# Reading a minibinder's interface with a Fur family regulator

The minibinder covers a mixed surface on a Fur family transcriptional regulator from Sulfobacillus: helices bearing nonpolar and charged side chains, neighboring strands with a hydrophobic patch, and a loop with exposed backbone.

Target sequence: MMAAHEELLQTALRERGLRVTPDRLHVFRLLEASPLPLSIPALVEEIHDTGMNQTTVYRILELFTAMGVVHPVLIGHGSVGYELIPPFRHHHHHLVCIGCNEVIDLYNCQLEHRLDEIVKPYQYKILYHDIEIHGLCPKCQAKEAEDPGPSAH

Starting binder, 78 residues: GEPLPIREEPRVARMAFRLLRGQGFSDADVDRILDARTVDEAKARIRELVDANGKDEHTYMEAVGNVQIMNRYAVAAQ

Predicted complex (target, then binder):
């Protein structure tokens, strides 16, 4: 059974002299429960019945970003979502298209094994890691092959 | 502060420009944001532009988020 990541958040807040508030815990729990990044409108929808307002969500996301608890990701068409980052969640691997900004969440058990092998000669215990692969999705590859814009001619 | 090398990566810079233009910032405003030397400077410039142009807090949050994402890509490309 894994240790509760919420206890890590509470420790991180207290180390910064900040209060552990119900609103901060609630936003954390929504992000923890989601397998995908959540947009601010999605978070606002989930807190609709709690009395928490939109501005409070913005301030909590800014705080959590500054603390390294979350980071923003693109979720399509210029919209921004948020997801927990290690150690506040399990290791995740992302494919990021630099053409259209789509993010695909990858899970690969064999990568975990290879990383263990790589670090073994250095006698490190892996606590967490994060891997982002930046490239072009098939749609953006096709668009670039047609005509990448005025700079082509 | 955290460096902002977005301009040093042409493909990332083009994406950042497109994203910020899509939020309604002018060409000059986008240039002012992306010419910041640190993330904190960029955030301060976004705050000023959002307030001066009567834009809402959602616009501020998405602009800052887009800059932070594009900076992460630019740093990764270094």
């Amino acid at each position: 059974m894994m240790a509760a990541h919420e206890e890590l958040l509470q420790t991180a807040l207290r180390e910064r002299g900040l209060r552990v508030t119900p609103d901060r815990l609630h936003v954390f729990r929504l992000l923890e429960a989601s397998p995908l990044p959540l947009s601010i409108p999605a978070l606002v929808e989930e807190i609709h019945d709690t009395g928490m307002n939109q501005t409070t969500v913005y301030r909590i996301l800014e705080l959590f970003t500054a603390m390294g608890v979350v980071h923003p990701v693109l979720i399509g068409h210029g919209s921004v979502g948020y997801e927990l980052i290690p150690p506040f969640r399990h290791h995740h691997h992302h494919l990021v298209c630099i053409g259209c900004n789509e993010v695909i969440d990858l899970y690969n058990c064999q990568l975990e094994h290879r990383l263990d092998e790589i670090v073994k000669p250095y006698q490190y215990k892996i606590l967490y890691h994060d891997i982002e692969i930046h490239g072009l999705c098939p749609k953006c590859q096709a668009k670039e092959a047609e005509d990448p814009g005025p700079s082509a001619h | 502060g955290e460096p902002l090398p977005i301009r040093e990566e042409p493909r990332v810079a083009r994406m950042a420009f497109r994203l910020l233009r899509g939020q309604g910032f002018s060409d000059a405003d986008v240039d002012r944001i992306l010419d910041a030397r640190t993330v904190d400077e960029a955030k301060a410039r976004i705050r000023e532009l959002v307030d001066a142009n009567g834009k809402d807090e959602h616009t501020y949050m998405e602009a800052v988020g887009n800059v932070q994402i594009m900076n992460r890509y630019a740093v990764a490309a270094q």

The binder's fourth helix supplies most of the starting interface, running from the target's helices across its strands, with further contacts from the first helix. All structures and outcomes here come from computed models of the complex and its interface, not from measurement. Each trial makes a substitution in the current lead, the best binder so far.

## Phenylalanine in place of His58

How does the starting binder fare with phenylalanine in place of His58?

It outperforms the original in silico by a large margin and becomes the current lead. Histidine, on the fourth helix, rests against target Pro41, whereas phenylalanine covers target Ile40 as well. The larger, nonpolar ring probably suits these hydrophobic side chains better than a polar imidazole does.

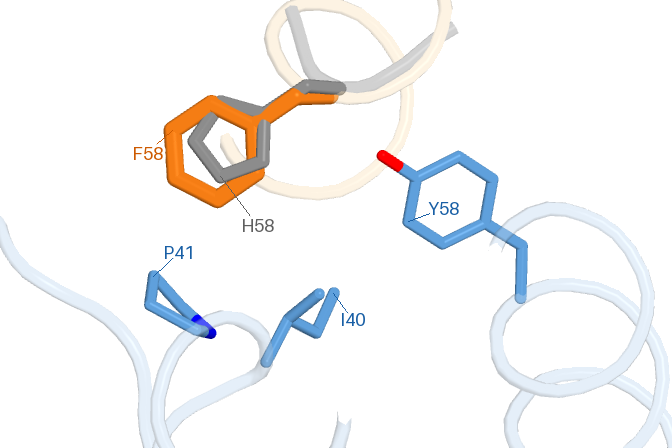
Phenylalanine (orange) in place of binder His58 (gray), with target Ile40, Pro41 and Tyr58 (blue). Here and below, any dashes link polar atoms that lie close in one sampled model; the text goes by what most predictions agree on, which may be fewer bonds.

## Arginine in place of Gln23

What does arginine in place of Gln23, on the first helix, do?

Predicted affinity is higher, and the substitution joins Phe58 in the current lead. Glutamine has no lasting contact with the target, but arginine hydrogen-bonds to the backbone of target Gly78. Its greater length likely brings a donor within reach of that loop.

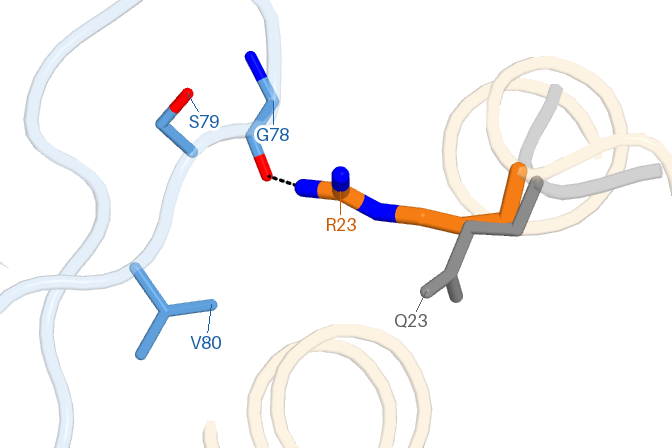
Arginine in place of binder Gln23, with target Gly78, Ser79 and Val80.

## Valine in place of Glu62

What follows from valine in place of the binder's Glu62, on the fourth helix?

The variant ranks far worse and is dropped. Glutamate lies against target Val80 and hydrogen-bonds to its backbone, while valine only grazes target Gly78 and Val80. The binder shifts, and its Arg23 loses the bond to the loop. A short, nonpolar side chain apparently cannot replace this polar anchor.

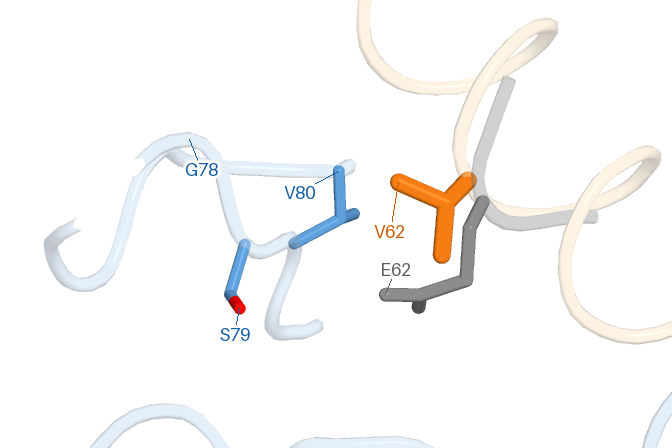
Valine in place of binder Glu62, with target Gly78, Ser79 and Val80.

## Glutamate in place of Gln68

How does glutamate in place of Gln68, further along the fourth helix, compare?

Predicted affinity is about the same, so the current lead stays. Glutamine sits against target Pro72; glutamate, similar in shape but charged, brushes target Thr65 and Pro72. Close contact with that proline seems dispensable at this position.

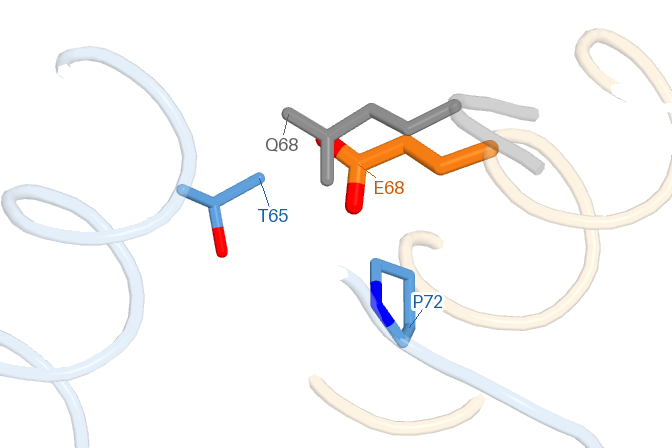
Glutamate in place of binder Gln68, with target Thr65 and Pro72.

## Serine in place of Gln68

What happens with serine in place of Gln68?

It underperforms in silico, and glutamine is kept. Serine retains only a trace of the contact with target Pro72. Since glutamate loosens that contact without penalty, serine's shortness or weaker preference for helices may be the cause.

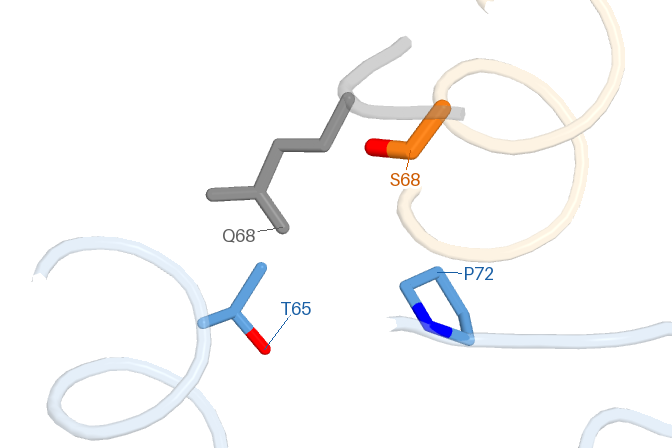
Serine in place of binder Gln68, with target Thr65 and Pro72.

## Lysine in place of Leu19

How does lysine in place of Leu19, on the first helix, fare?

It is disfavored by the calculation and is not kept. Leucine meets target Leu74, and lysine preserves that contact while also reaching target Gly78. Placing a charge beside a hydrophobic strand residue may cost more than the added contact returns.

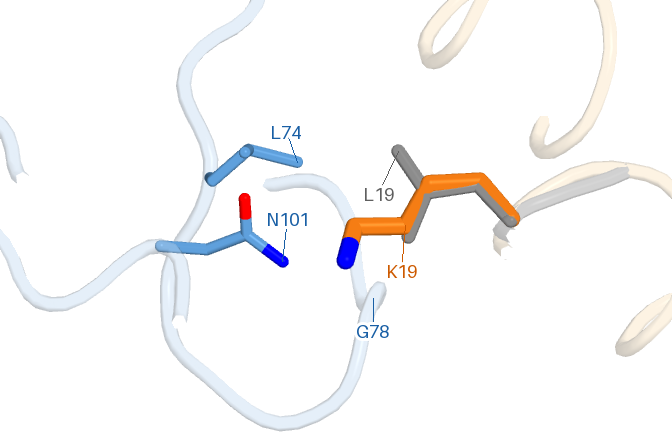
Lysine in place of binder Leu19, with target Leu74, Gly78 and Asn101, the old binder overlaid on the new pose.

## Valine in place of Ile69

What is the effect of valine in place of Ile69, on the fourth helix?

The two rank about equally, and isoleucine stays. It nestles among target Pro72, Val73, Leu74 and Val80, and valine keeps all but Val80. Valine has the same branching next to the backbone, which probably preserves the fit to these strands.

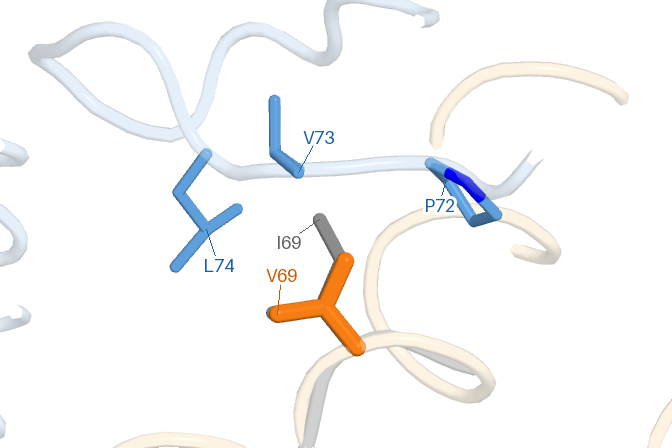
Valine in place of binder Ile69, with target Pro72, Val73 and Leu74, the old binder overlaid on the new pose.

## Arginine in place of Met61

Where does arginine in place of Met61, on the fourth helix, rank?

It ranks far worse and is discarded. Methionine fits against target Ile40, Tyr58 and Glu62; with arginine, the binder cannot be placed reliably, so its contacts are unknown. Despite the nearby target glutamate, this partly nonpolar site probably accommodates a bulky charged group poorly.

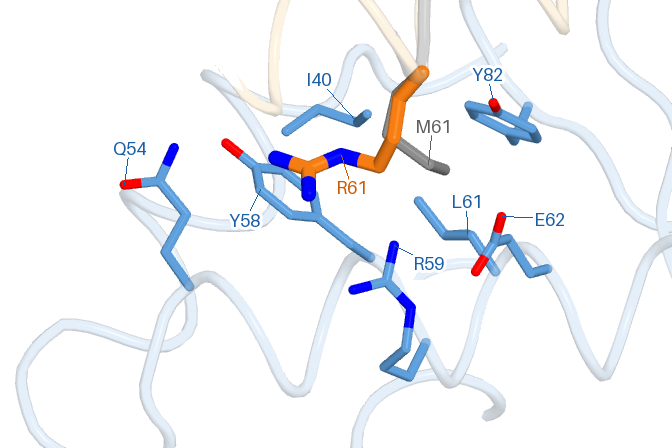
Arginine in place of binder Met61, overlaid on the earlier pose, with target residues including Ile40, Tyr58 and Glu62.

## Histidine in place of Phe58

With Arg23 now in the binder, what does histidine in place of Phe58 do?

Predicted affinity is lower, so phenylalanine remains. Histidine holds on to target Pro41 but gives up target Ile40. Binder Arg47, on the third helix, also ceases to sit near the like charge of target Arg59, yet any relief seems too small to offset the lost hydrophobic contact.

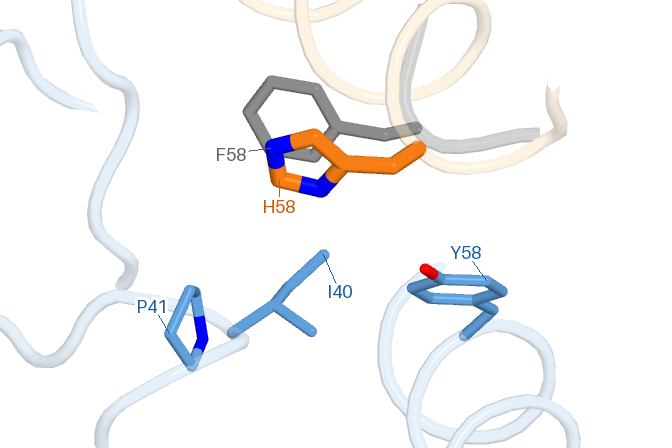
Histidine in place of binder Phe58, with target Ile40, Pro41 and Tyr58.

## Leucine in place of Ile69

How does leucine in place of Ile69 compare?

It is computed to be strongly unfavorable and is set aside. Isoleucine's fit on the target strands gives way to a complex too uncertain to interpret. Leucine is the same size but branches one carbon further out. Given that valine is tolerated, shape appears to matter here beyond hydrophobicity alone.

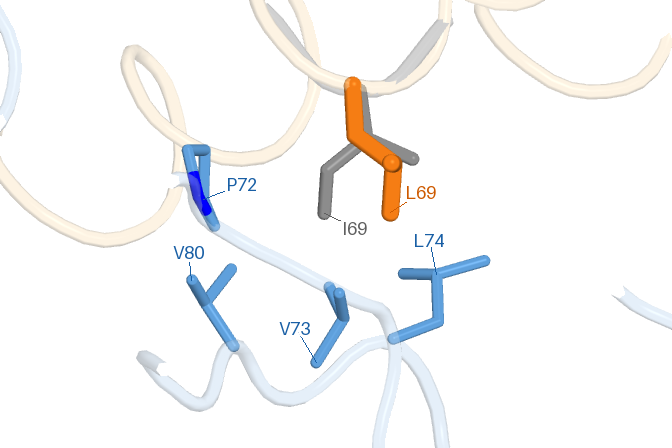
Leucine in place of binder Ile69, overlaid on the earlier pose, with target Pro72, Val73, Leu74 and Val80.

## Aspartate in place of Glu57

What comes of aspartate in place of Glu57, early in the fourth helix?

The ranking is essentially unchanged, as is the current lead. Both residues contact target Tyr58, but the shorter aspartate loses the salt bridge to target Arg59. The binder shifts, and its Arg47 no longer lies near that arginine, so lost attraction and relieved repulsion may roughly cancel.

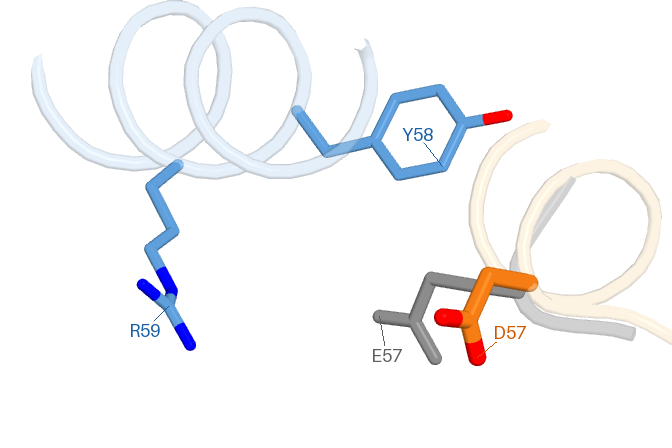
Aspartate in place of binder Glu57, with target Tyr58 and Arg59.

## Asparagine in place of Gln68

How does the binder respond to asparagine in place of Gln68?

Its predicted affinity is far lower, and the substitution is dropped. One methylene shorter than glutamine, asparagine only skims target Pro72. It is also a poor helix former, which may contribute, but the contacts do not explain why it costs more than serine.

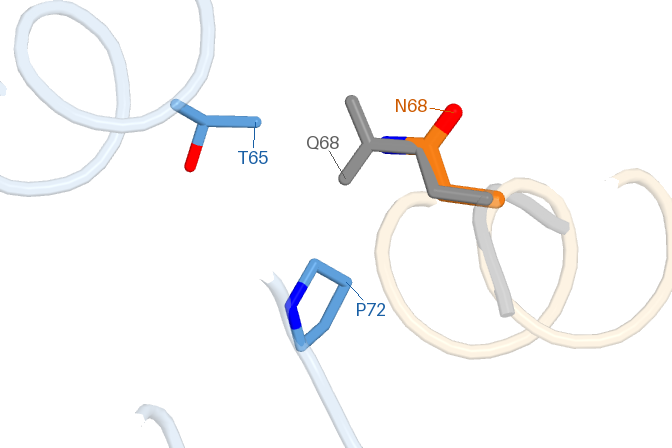
Asparagine in place of binder Gln68, with target Thr65 and Pro72.

## Threonine in place of Phe58

What does threonine in place of Phe58 do?

It underperforms in silico by a wide margin, leaving the current lead as it is. Threonine trades the ring's contacts with target Ile40 and Pro41 for a hydrogen bond to target Tyr58. Target Arg59 loses both its salt bridge with binder Glu57 and its proximity to binder Arg47. The new bond seems a poor exchange for broad nonpolar contact.

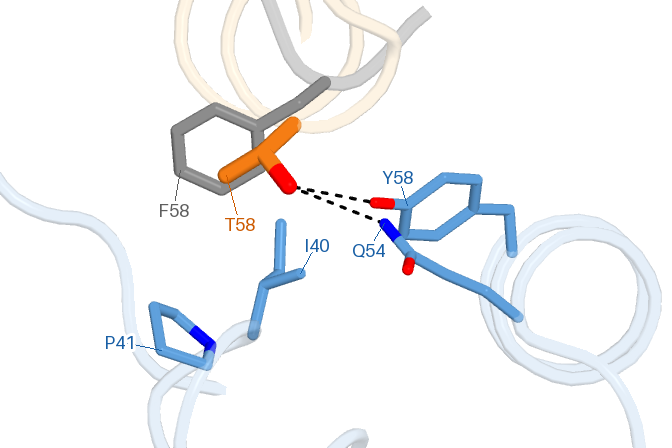
Threonine in place of binder Phe58, with target Ile40, Pro41, Gln54 and Tyr58.

## Tryptophan in place of Gly65

What happens with tryptophan in place of Gly65, midway along the fourth helix?

The calculation strongly disfavors it, and glycine stays. Glycine makes only glancing contact with target Pro72 and Val80, and the tryptophan variant yields no trustworthy arrangement. The helix probably passes too close to the target here to admit a large ring.

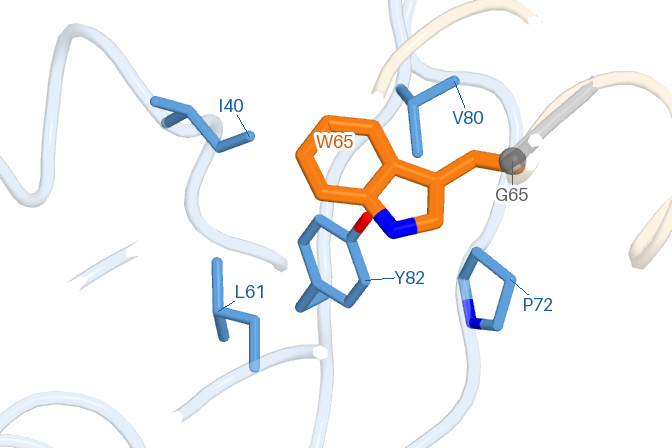
Tryptophan in place of binder Gly65, overlaid on the earlier pose, with target Ile40, Leu61, Pro72, Val80 and Tyr82.

## Proline in place of Met61

Where does proline in place of Met61 leave the design?

It ranks far worse and is not carried forward. Proline keeps methionine's contacts with target Ile40 and Tyr58, but not with target Glu62, which now forms a salt bridge with binder Lys43. Binder Phe58 gains contact with target Gln54, and binder Tyr60 with target Tyr58. Meanwhile, binder Glu57 loses target Tyr58 and Arg59, and binder Arg47 is no longer near that arginine. Proline lacks a backbone amide hydrogen and may distort the helix, outweighing the new contacts.

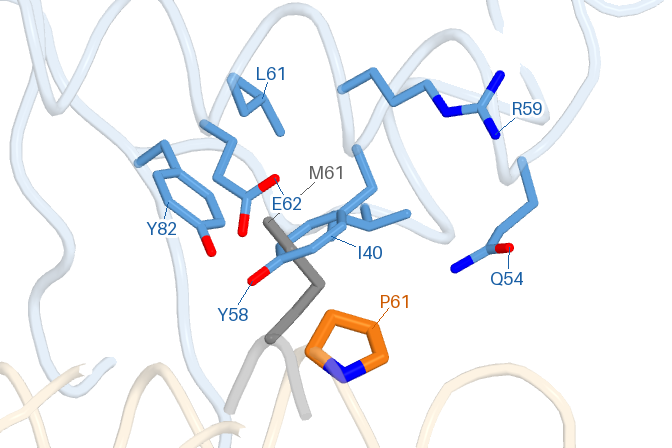
Proline in place of binder Met61, with target residues including Ile40, Gln54, Tyr58 and Glu62.

## Lysine in place of Glu62

How does lysine in place of the binder's Glu62 fare?

Predicted affinity is much lower, so glutamate is retained. The model finds no dependable placement for the variant. Glutamate presumably accepts its hydrogen bond from the backbone of target Val80, a role that neither a lysine nor a valine side chain can fill.

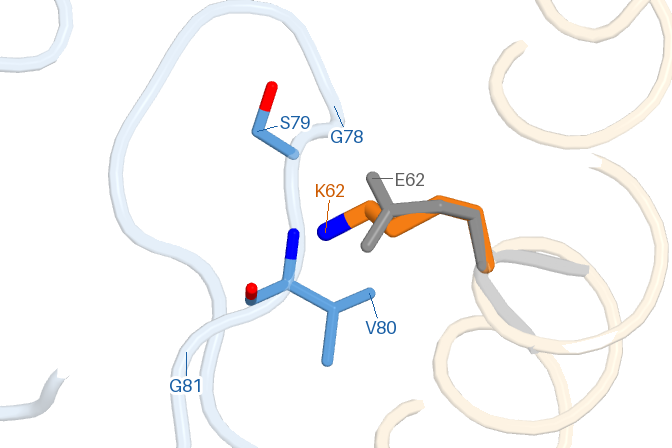
Lysine in place of binder Glu62, overlaid on the earlier pose, with target Gly78, Ser79, Val80 and Gly81.

## Serine in place of Arg72

What is the effect of serine in place of Arg72, late in the fourth helix?

It is computed to be roughly neutral, and arginine stays. Arginine leans on target His71 and hydrogen-bonds to the backbone of target Pro72, whereas serine makes no persistent contact. The contacts do not explain why this loss costs so little.

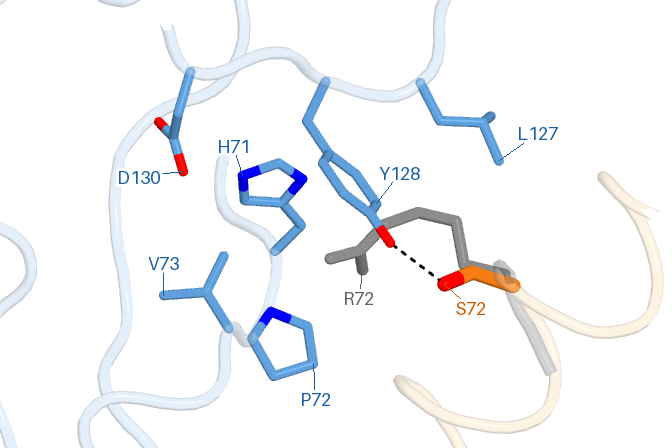
Serine in place of binder Arg72, with target residues including His71, Pro72 and Val73.

## Lysine in place of Arg23

How does lysine in place of Arg23 compare?

It performs about equally in silico, and the current lead stands. Both side chains hydrogen-bond to the backbone of target Gly78, suggesting that either long, positively charged donor can serve.

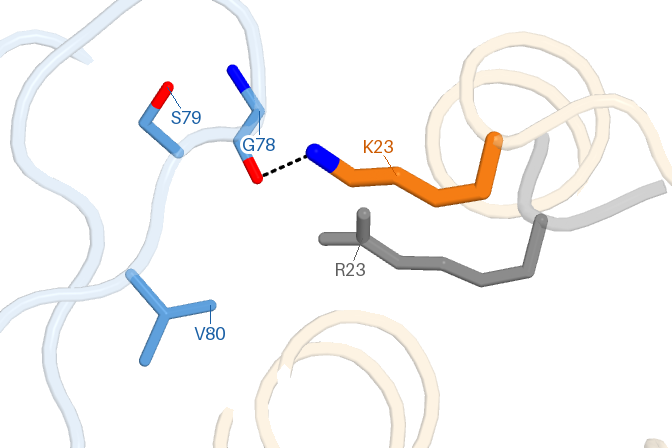
Lysine in place of binder Arg23, with target Gly78, Ser79 and Val80.

## Methionine in place of Gln68

What follows from methionine in place of Gln68?

Predicted affinity holds about level, and glutamine is kept. Methionine settles against target Thr65 instead of Pro72. Across the residues tried here, length and compatibility with a helix seem to matter more than polarity.

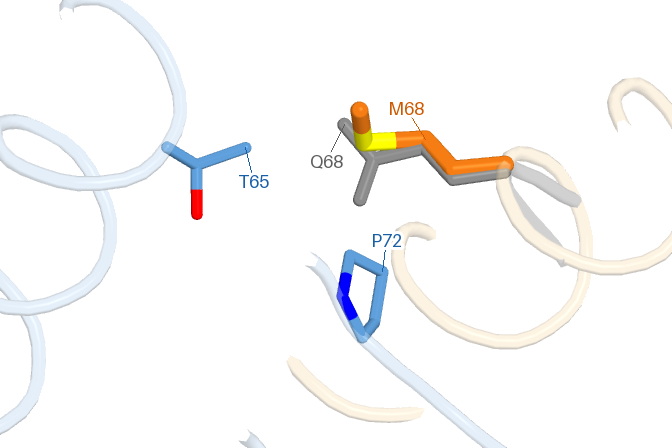
Methionine in place of binder Gln68, with target Thr65 and Pro72, the old binder overlaid on the new pose.

## The resulting design

The best design carries phenylalanine in place of His58 and arginine in place of Gln23. It ranks far better than the start, and its interface is predicted with confidence.

Final sequence: GEPLPIREEPRVARMAFRLLRGRGFSDADVDRILDARTVDEAKARIRELVDANGKDEFTYMEAVGNVQIMNRYAVAAQ

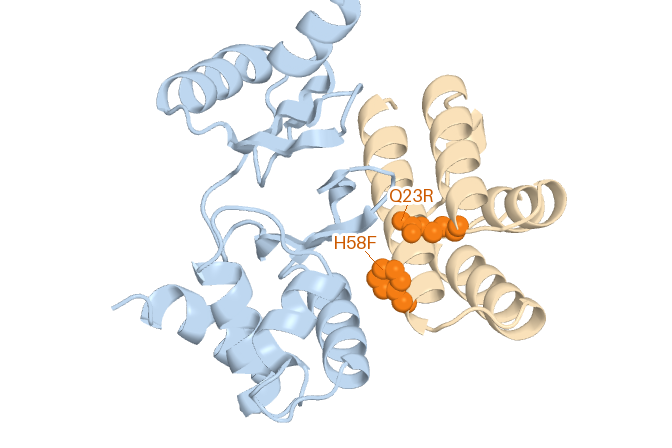
The whole final complex, with the target pale blue, the binder pale orange and the changed side chains, Arg23 and Phe58, as orange spheres.

## What this target wants from a binder

The predictions favor a closely fitted fourth helix with well-matched nonpolar side chains. Binder position 58 does best with a hydrophobic ring over target Ile40 and Pro41, and position 61 with methionine against target Ile40, Tyr58 and Glu62. Position 69 suits isoleucine or valine on the target's strands, while position 65 probably needs to stay small.

The favored polar contacts reach the target's backbone: glutamate at binder position 62 to target Val80, and arginine or lysine at position 23 to target Gly78. Binder position 68 accepts glutamine, glutamate or methionine, and positions 57 and 72 tolerate aspartate and serine, respectively.

In the binder, the calculations argue against positive charge at 19, 61 or 62, valine at 62, proline at 61, smaller polar residues at 58, bulk at 65, short polar residues at 68 and leucine at 69.